The target is shikimate kinase 1 from Enterobacteriaceae.

Target sequence: MAEKRNIFLVGPMGAGKSTIGRQLAQQLNMEFYDSDQEIEKRTGADVGWVFDVEGEDGFRNREEKVINELTEKQGIVLATGGGSVKSRETRNRLSARGVVVYLETTIEKQLARTQRDKKTPAVAG

Starting minibinder sequence: QIENIPVKVEDKDGASGVTVSITHDKENDLLSLNLEIEESSTVNRIVIRLDEDGQYVVELYKNWDQ

Folding the sequences together gives this model.
């Protein structure tokens, strides 16, 4: 029985990587993780507040640790922000531990890729 | 009602072993990415972008070659 490879979704804010990643994980029968959500779980605060309080360096340090721990798993889909690959350690781990999928444009919301609010309600019809 | 969105797959350095499709859930107006990665796949990096005609392009790479 072959083990499933990890899939890492990397993209800018608003690219829909969490939504796309969750659906992809469901289709592949794999677990889904989101590095921002994991940081929020561990700190009890949203990532914006963490960034504001601890600065970019503090946020990136937490992000590196979370990604290292999650990527030690096998057969997961992990969504993480495009800024995560500024870290050489993160780039090395993602490359070594799975397949990296760069979303250079949003698949979910091409027309709204720059919007502040990631989840704009869809207009029916 | 789920329909396939056309994608153009480009092998950038001889990478193979990945099947990529994009589907549209018309009821929710939601696009989904579908990947099948073969155990023998040589793909290490995938880039998904739109070209100037609005066509989804999937680029396959063997490694991160920085």
């Amino acid at each position: 029985m072959a083990e499933k490879r990890n899939i890492f979704l990397v993209g800018p804010m608003g690219a829909g990587k969490s939504t796309i990643g969750r659906q992809l994980a469901q289709q592949l029968n794999m677990e889904f993780y989101d590095s921002d959500q994991e940081i929020e779980k561990r700190t009890g605060a949203d990532v914006g507040w963490v960034f504001d309080v601890e600065g970019e360096d503090g946020f990136r340090n937490r992000e590196e640790k979370v990604i290292n721990e999650l990527t030690e798993k096998q057969g997961i889909v992990l969504a993480t922000g495009g800024g995560s690959v500024k870290s050489r350690e993160t780039r090395n781990r993602l490359s070594a531990r799975g397949v990296v999928v760069y979303l250079e444009t949003t698949i979910e919301k091409q027309l709204a890729r720059t919007q502040r609010d990631k989840k704009t309600p869809a207009v029916a019809g | 009602q789920i329909e396939n969105i056309p994608v153009k797959v480009e092998d950038k350095d001889g990478a193979s072993g990945v099947t990529v499709s994009i589907t549209h859930d018309k009821e929710n107006d939601l696009l989904s990415l579908n990947l099948e990665i073969e155990e023998s796949s040589t793909v290490n990096r995938i880039v998904i972008r739109l070209d100037e005609d609005g066509q989804y392009v999937v680029e396959l790479y063997k490694n991160w070659d920085q």

Every structure and every verdict on binding here is a computed prediction, and none has been measured.

The first variant carries H24Y, in the binder's third strand, and the substitution is predicted to be tolerated. The histidine has no steady partner on the target, and the larger tyrosine only grazes target L111, which seems too little to matter. The starting sequence remains the working design, the one on which each new substitution is made.

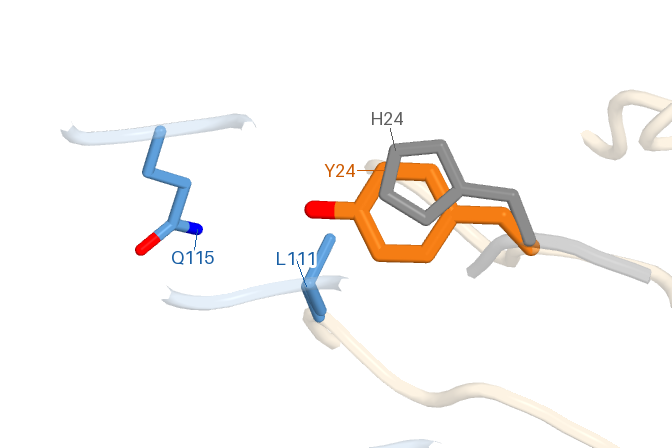
Binder substitution H24Y with target L111 and Q115, showing the old side chain in gray, the new one in orange and the target's residues in blue. These views use one predicted model apiece and draw its polar contacts as dashes; a bond that most other predictions lack is treated as absent in the text.

L33I, in the binder's fourth strand, comes out behind in the prediction. Both isomers rest against I20 in a target helix, but contacts disappear elsewhere: binder L31 leaves target I107, binder V47 leaves target E104, and binder L50 leaves target T105. Isoleucine is about as hydrophobic as leucine but branches closer to the backbone, and that difference in shape may alter how the surrounding strands sit. Leucine stays.

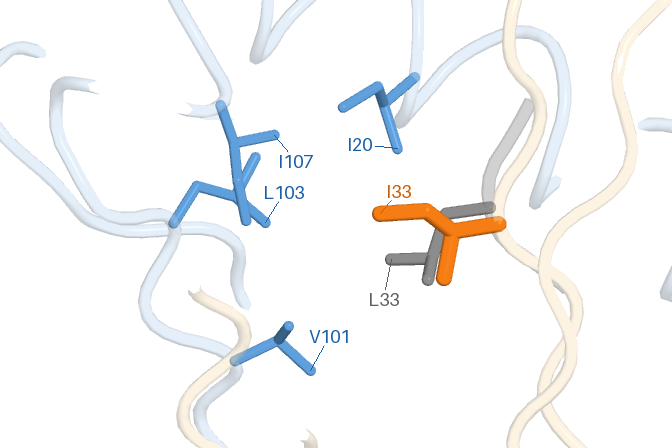
Binder substitution L33I with target I20, V101, L103 and I107.

At the binder's C-terminus, Q66A leaves the prediction essentially unchanged. The glutamine brushes target R91, whereas alanine makes no lasting contact, and binder Y56 also parts from target I107. Neither loss appears costly in this setting, but with nothing gained the substitution is not carried forward.

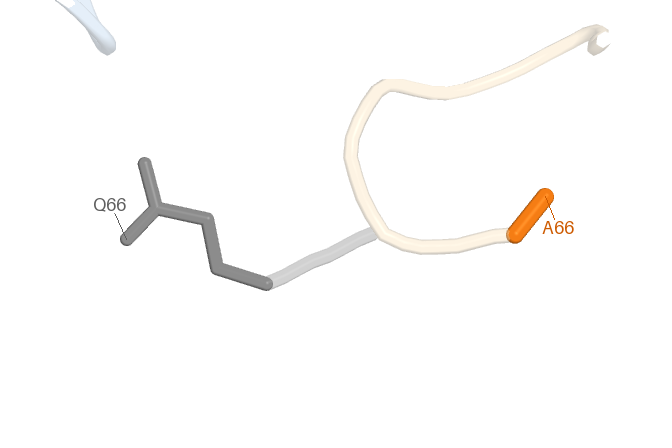
Binder substitution Q66A, with the old binder laid onto the new pose and no target residue near enough to be drawn.

With L31D in its fourth strand, the binder is about as likely to bind as before, by the model. The leucine's nonpolar contact with target I107 gives way to glancing contacts between the aspartate and target Q23 and R113. Burying a charge is usually expensive, so this tolerance suggests that the position remains partly open to water. The working design keeps L31.

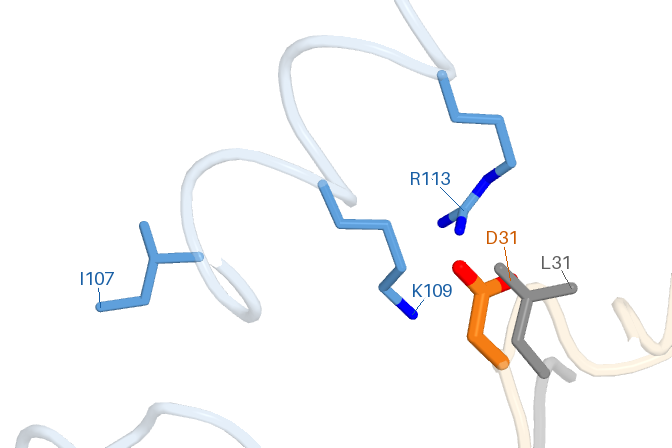
Binder substitution L31D with target I107, K109 and R113.

L50S, in the binder's fifth strand, is predicted to be advantageous. The leucine lies against target T105, while the small, polar serine makes only light contact with target E104, T106 and Q110. Elsewhere, binder E38 gains a backbone hydrogen bond to target R5, binder V43 meets target V99, and binder Y56 meets target Q110. Binder L31, I37 and V47 lose their respective contacts with target I107, I7 and E104.

Serine may suit this polar stretch of the target better than a bulky hydrocarbon does, or may give the binder room to settle differently, although the mixed gains and losses single out no cause. The L50S variant becomes the working design.

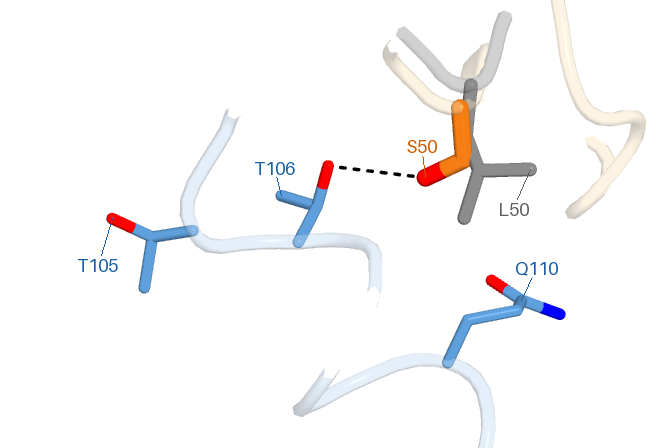
Binder substitution L50S with target T105, T106 and Q110.

On this background, the fourth-strand substitution L31V comes out level in the prediction. Binder L31 now lies against target L111, and valine preserves that contact while adding target T114. The extra partner brings no evident benefit, in keeping with a position that also accepts aspartate, and leucine is retained.

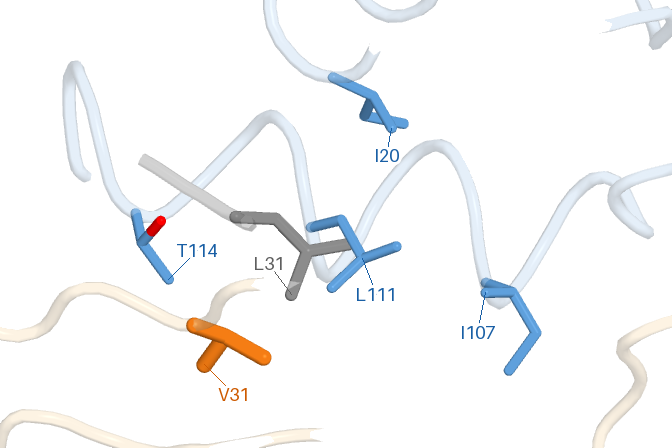
Binder substitution L31V with target I20, I107, L111 and T114.

R45F, in the fifth strand, makes the binder far more likely to bind, by the model. In the working design the arginine only skims target V99 and V100, whereas phenylalanine settles against V100 and Y102 of the same target strand. Binder I37 regains target I7, binder Y56 reaches target T105, and binder I48 adds a main-chain hydrogen bond to the backbone of T105. In exchange, binder V43 leaves target V99 and binder N44 gives up its hydrogen bonds to target S95.

Side chains alternate between the faces of a β-strand, so target V100 and Y102 form a largely nonpolar patch on one side. A plausible reading is that a hydrophobic side chain covers this patch better than a flexible, charged one. R45F joins L50S in the working design.

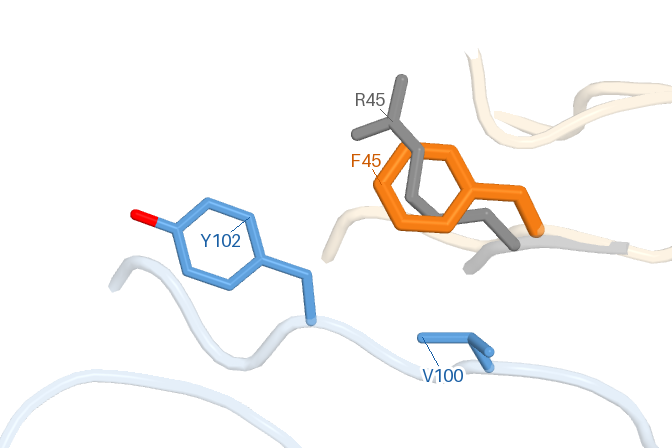
Binder substitution R45F with target V100 and Y102.

D65N, in the binder's C-terminal loop, is predicted to be neutral. Neither aspartate nor asparagine holds a steady contact with the target, so removing the negative charge presumably changes little at the interface. The substitution is set aside.

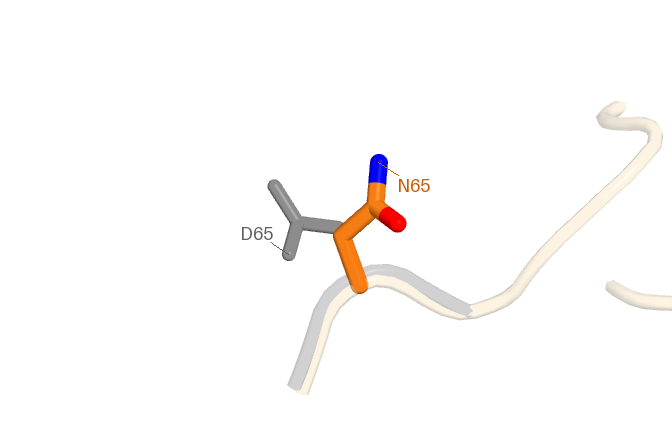
Binder substitution D65N, with no target residue close enough to be shown.

The third-strand substitution H24Y, now made alongside F45 and S50, again makes no appreciable difference to the prediction. This time neither ring engages the target consistently. Binder L30 gains a contact with target Q23, while target T105 loses both its backbone hydrogen bond with binder I48 and its contact with binder Y56. These shifts may offset each other or simply be minor. Histidine stays.

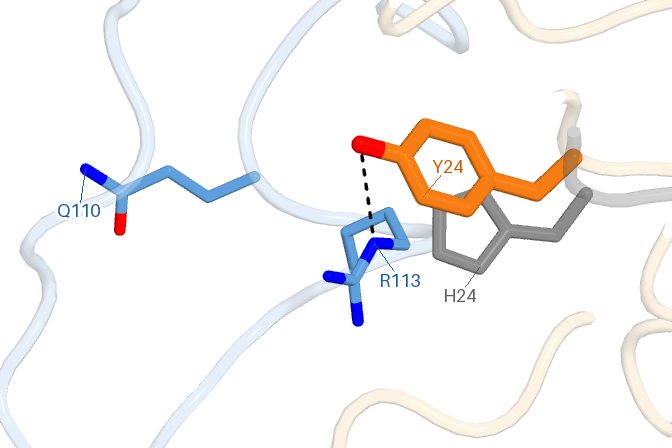
Binder substitution H24Y with target Q110 and R113.

A variant with L30E, in the binder's fourth strand, comes out neither ahead nor behind in the prediction. The leucine has no regular target partner, and glutamate makes only a faint contact with target Q23. Elsewhere, binder I22 comes to rest on target I107. Position 30 seems to lie at the rim, where a carboxylate can remain hydrated, and the working design is unchanged.

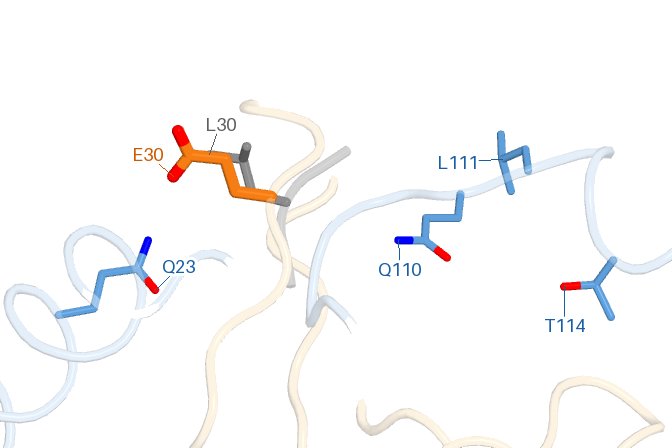
Binder substitution L30E with target Q23, Q110, L111 and T114.

I46K, in the binder's fifth strand, is predicted to be severely damaging. The isoleucine fits against target V99 and V101, while its backbone hydrogen-bonds to the backbones of target V100 and Y102, pairing the binder's strand with the target's. With lysine, the model cannot place the binder reliably, so there are no new contacts to compare. The likely difficulty is that a charged amine would have to shed water among valines that offer it no compensation, disturbing the strand pairing as well. Isoleucine is kept.

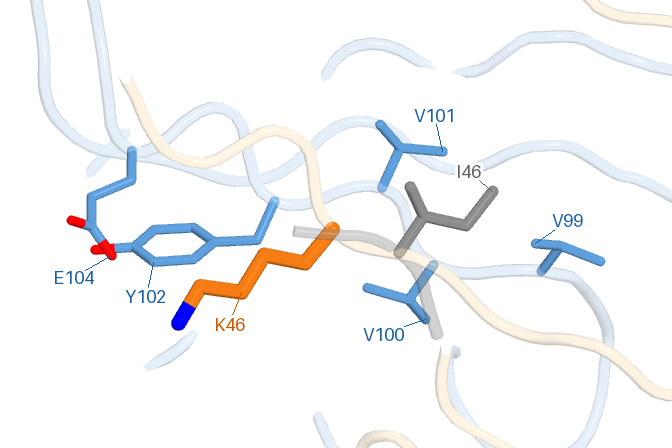
Binder substitution I46K, laid onto the earlier design's pose, with target V99, V100, V101, Y102 and E104.

Two residues along the same binder strand, I48N comes out far behind in the prediction. This isoleucine sits against target V101 and L103, and its main chain bonds to that of target Y102, E104 and T105. The asparagine variant yields no trustworthy arrangement of the complex. Asparagine is uncharged and not much smaller, but its amide needs hydrogen-bond partners that valine and leucine side chains cannot supply. The inference is that even a neutral polar group is a poor match for this face of the strand, and I48 remains.

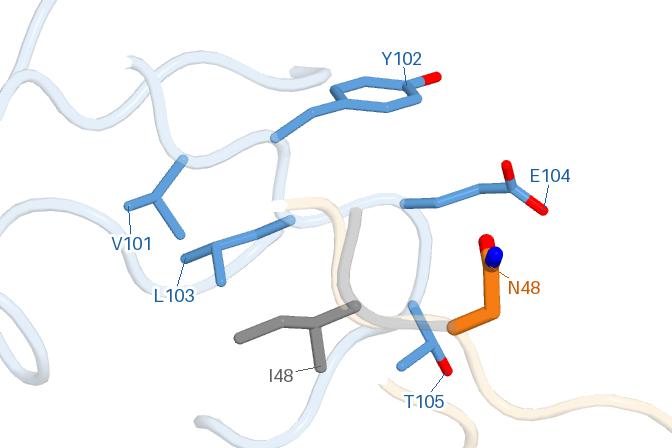
Binder substitution I48N, laid onto the earlier design's pose, with target V101, Y102, L103, E104 and T105.

In the binder's sixth strand, Y56W is predicted to be tolerated. Tyrosine contacts target T105 and I107, while the broader tryptophan keeps I107 and trades T105 for target Q110 and L111. Binder N34 gains a close contact with target Q27, and the backbone bond from binder I48 to target T105 lapses. The site appears to accommodate either aromatic ring without rewarding the larger one, so tyrosine stays.

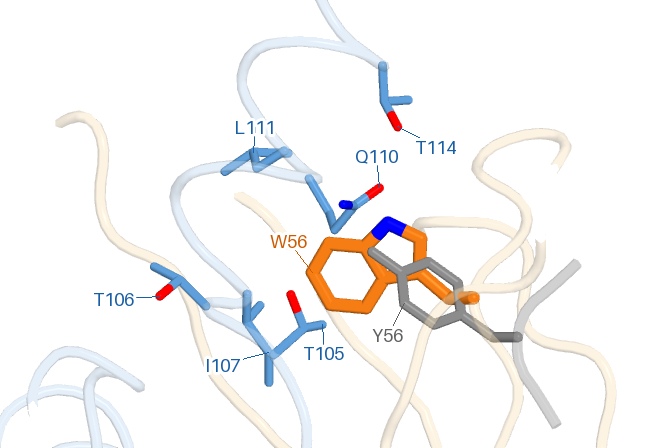
Binder substitution Y56W with target T105, T106, I107, Q110, L111 and T114.

D29T, early in the fourth strand, leaves the binder no more or less likely to bind, by the model. The aspartate just reaches target L111, whereas threonine leans on target A122. Binder S50 gains a hydrogen bond to target Q110, as binder I48 and Y56 lose their links to target T105. This looks like an even exchange of peripheral contacts, and it is not adopted.

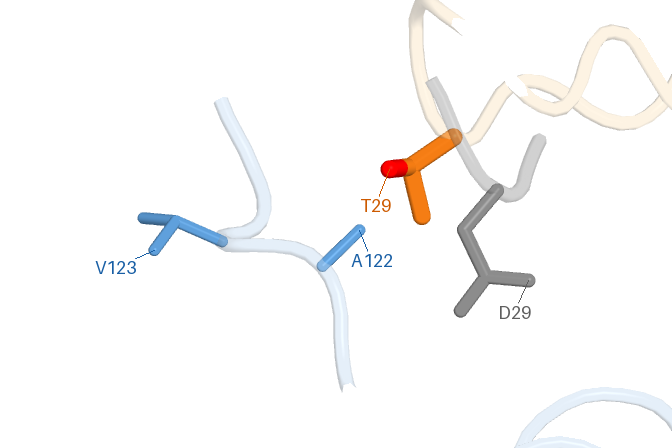
Binder substitution D29T, with the old binder laid onto the new pose, shown with target A122 and V123.

F45L, in the binder's fifth strand, runs level with the working design in the prediction. Leucine holds on to target V100 but lacks the phenylalanine's contact with target Y102. Binder N44 gains hydrogen bonds to target S95 and the backbone of target G98, while binder S32 loses its bond to target Q23. An aromatic ring therefore seems dispensable, and the earlier gain over arginine more probably reflects nonpolar cover for target V100 or removal of the charge. Phenylalanine is carried forward.

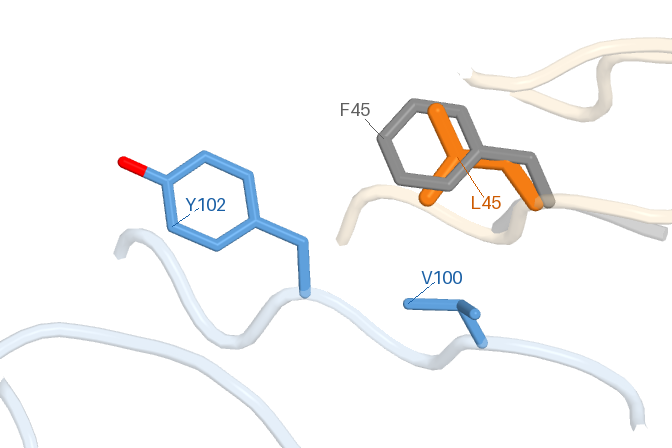
Binder substitution F45L with target V100 and Y102.

Made on the design containing F45 and S50, the fourth-strand substitution L31D is once more predicted to be neutral. Here both leucine and aspartate lie against target I107, and binder L30 picks up target Q23. The aspartate may touch the isoleucine while leaving its charged end in water. The working design retains leucine.

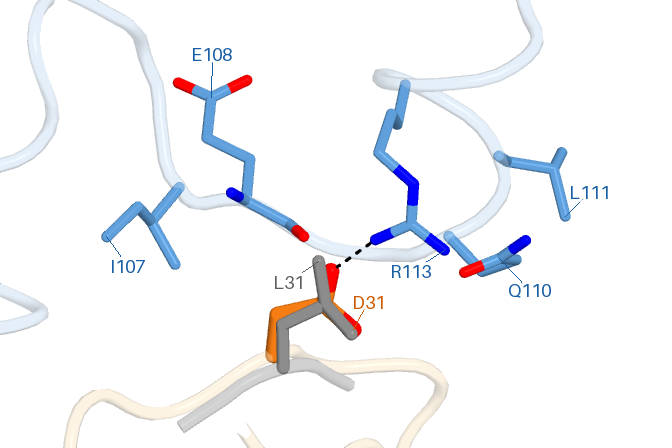
Binder substitution L31D with target I107, E108, Q110, L111 and R113.

The prediction is likewise indifferent to N34L, in the binder's fourth strand. Asparagine hydrogen-bonds to target Q27, while leucine nestles against Q27 and L28 of that helix. Binder L35 gains a contact with target V101, and binder I48 loses its backbone bond to target T105. A polar bond and a small nonpolar contact appear to be of similar worth here, and asparagine stays.

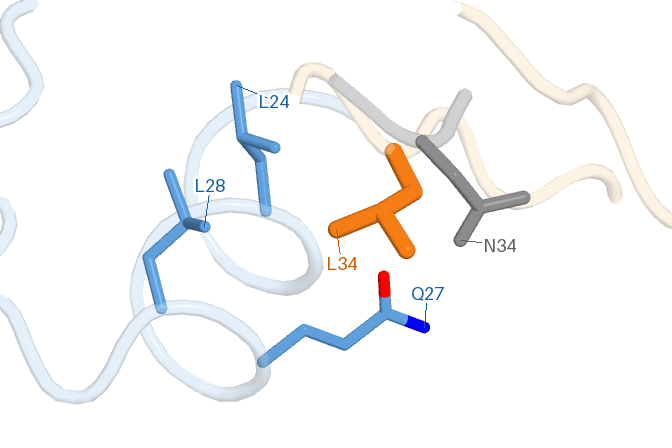
Binder substitution N34L with target L24, Q27 and L28.

The best design overall combines R45F and L50S. It comes out far ahead of the starting minibinder in the prediction, and its interface is modelled with confidence.

Final minibinder sequence: QIENIPVKVEDKDGASGVTVSITHDKENDLLSLNLEIEESSTVNFIVIRSDEDGQYVVELYKNWDQ

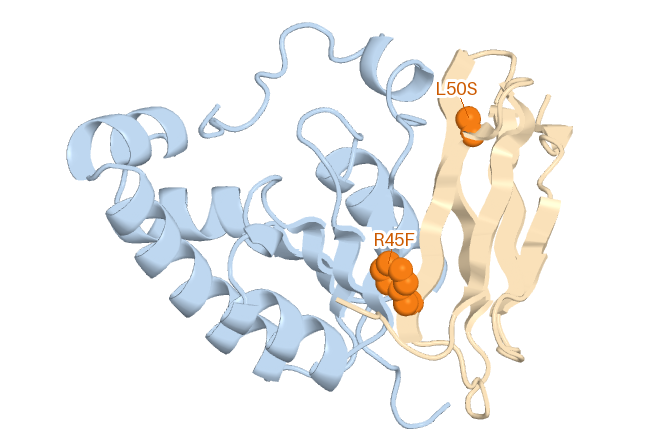
The whole final complex, with the target in pale blue, the binder in pale orange and the side chains introduced by R45F and L50S as orange spheres.

Against this target, the predictions favor a binder strand that pairs backbone to backbone with the target segment from V100 to E104 and covers its nonpolar side chains on both faces. Binder I46 and I48 carry one face, against target V99, V101 and L103, and are best kept hydrophobic: lysine at 46 or asparagine at 48 is predicted to be severely damaging. On the other face, by target V100 and Y102, binder position 45 favors a nonpolar side chain over arginine, with phenylalanine and leucine serving about equally. At binder position 50, where the strand meets the polar loop around target T105, small, polar serine is preferred to leucine.

In the neighboring binder strand, shape appears to matter at position 33, where the predictions favor leucine over isoleucine against target I20. Binder L35 against target L24, binder I37 against target I7 and V99, and binder W64 against target V85, R91, L94, S95 and V100 extend the modelled interface, although no variant tests their importance. Binder positions 24, 29, 30, 31, 34, 56, 65 and 66 accept the substitutions tried without predicted benefit, even when new contacts form. The predictions thus leave latitude around the margins, while disfavoring charged or polar side chains in the hydrophobic middle of the paired strand.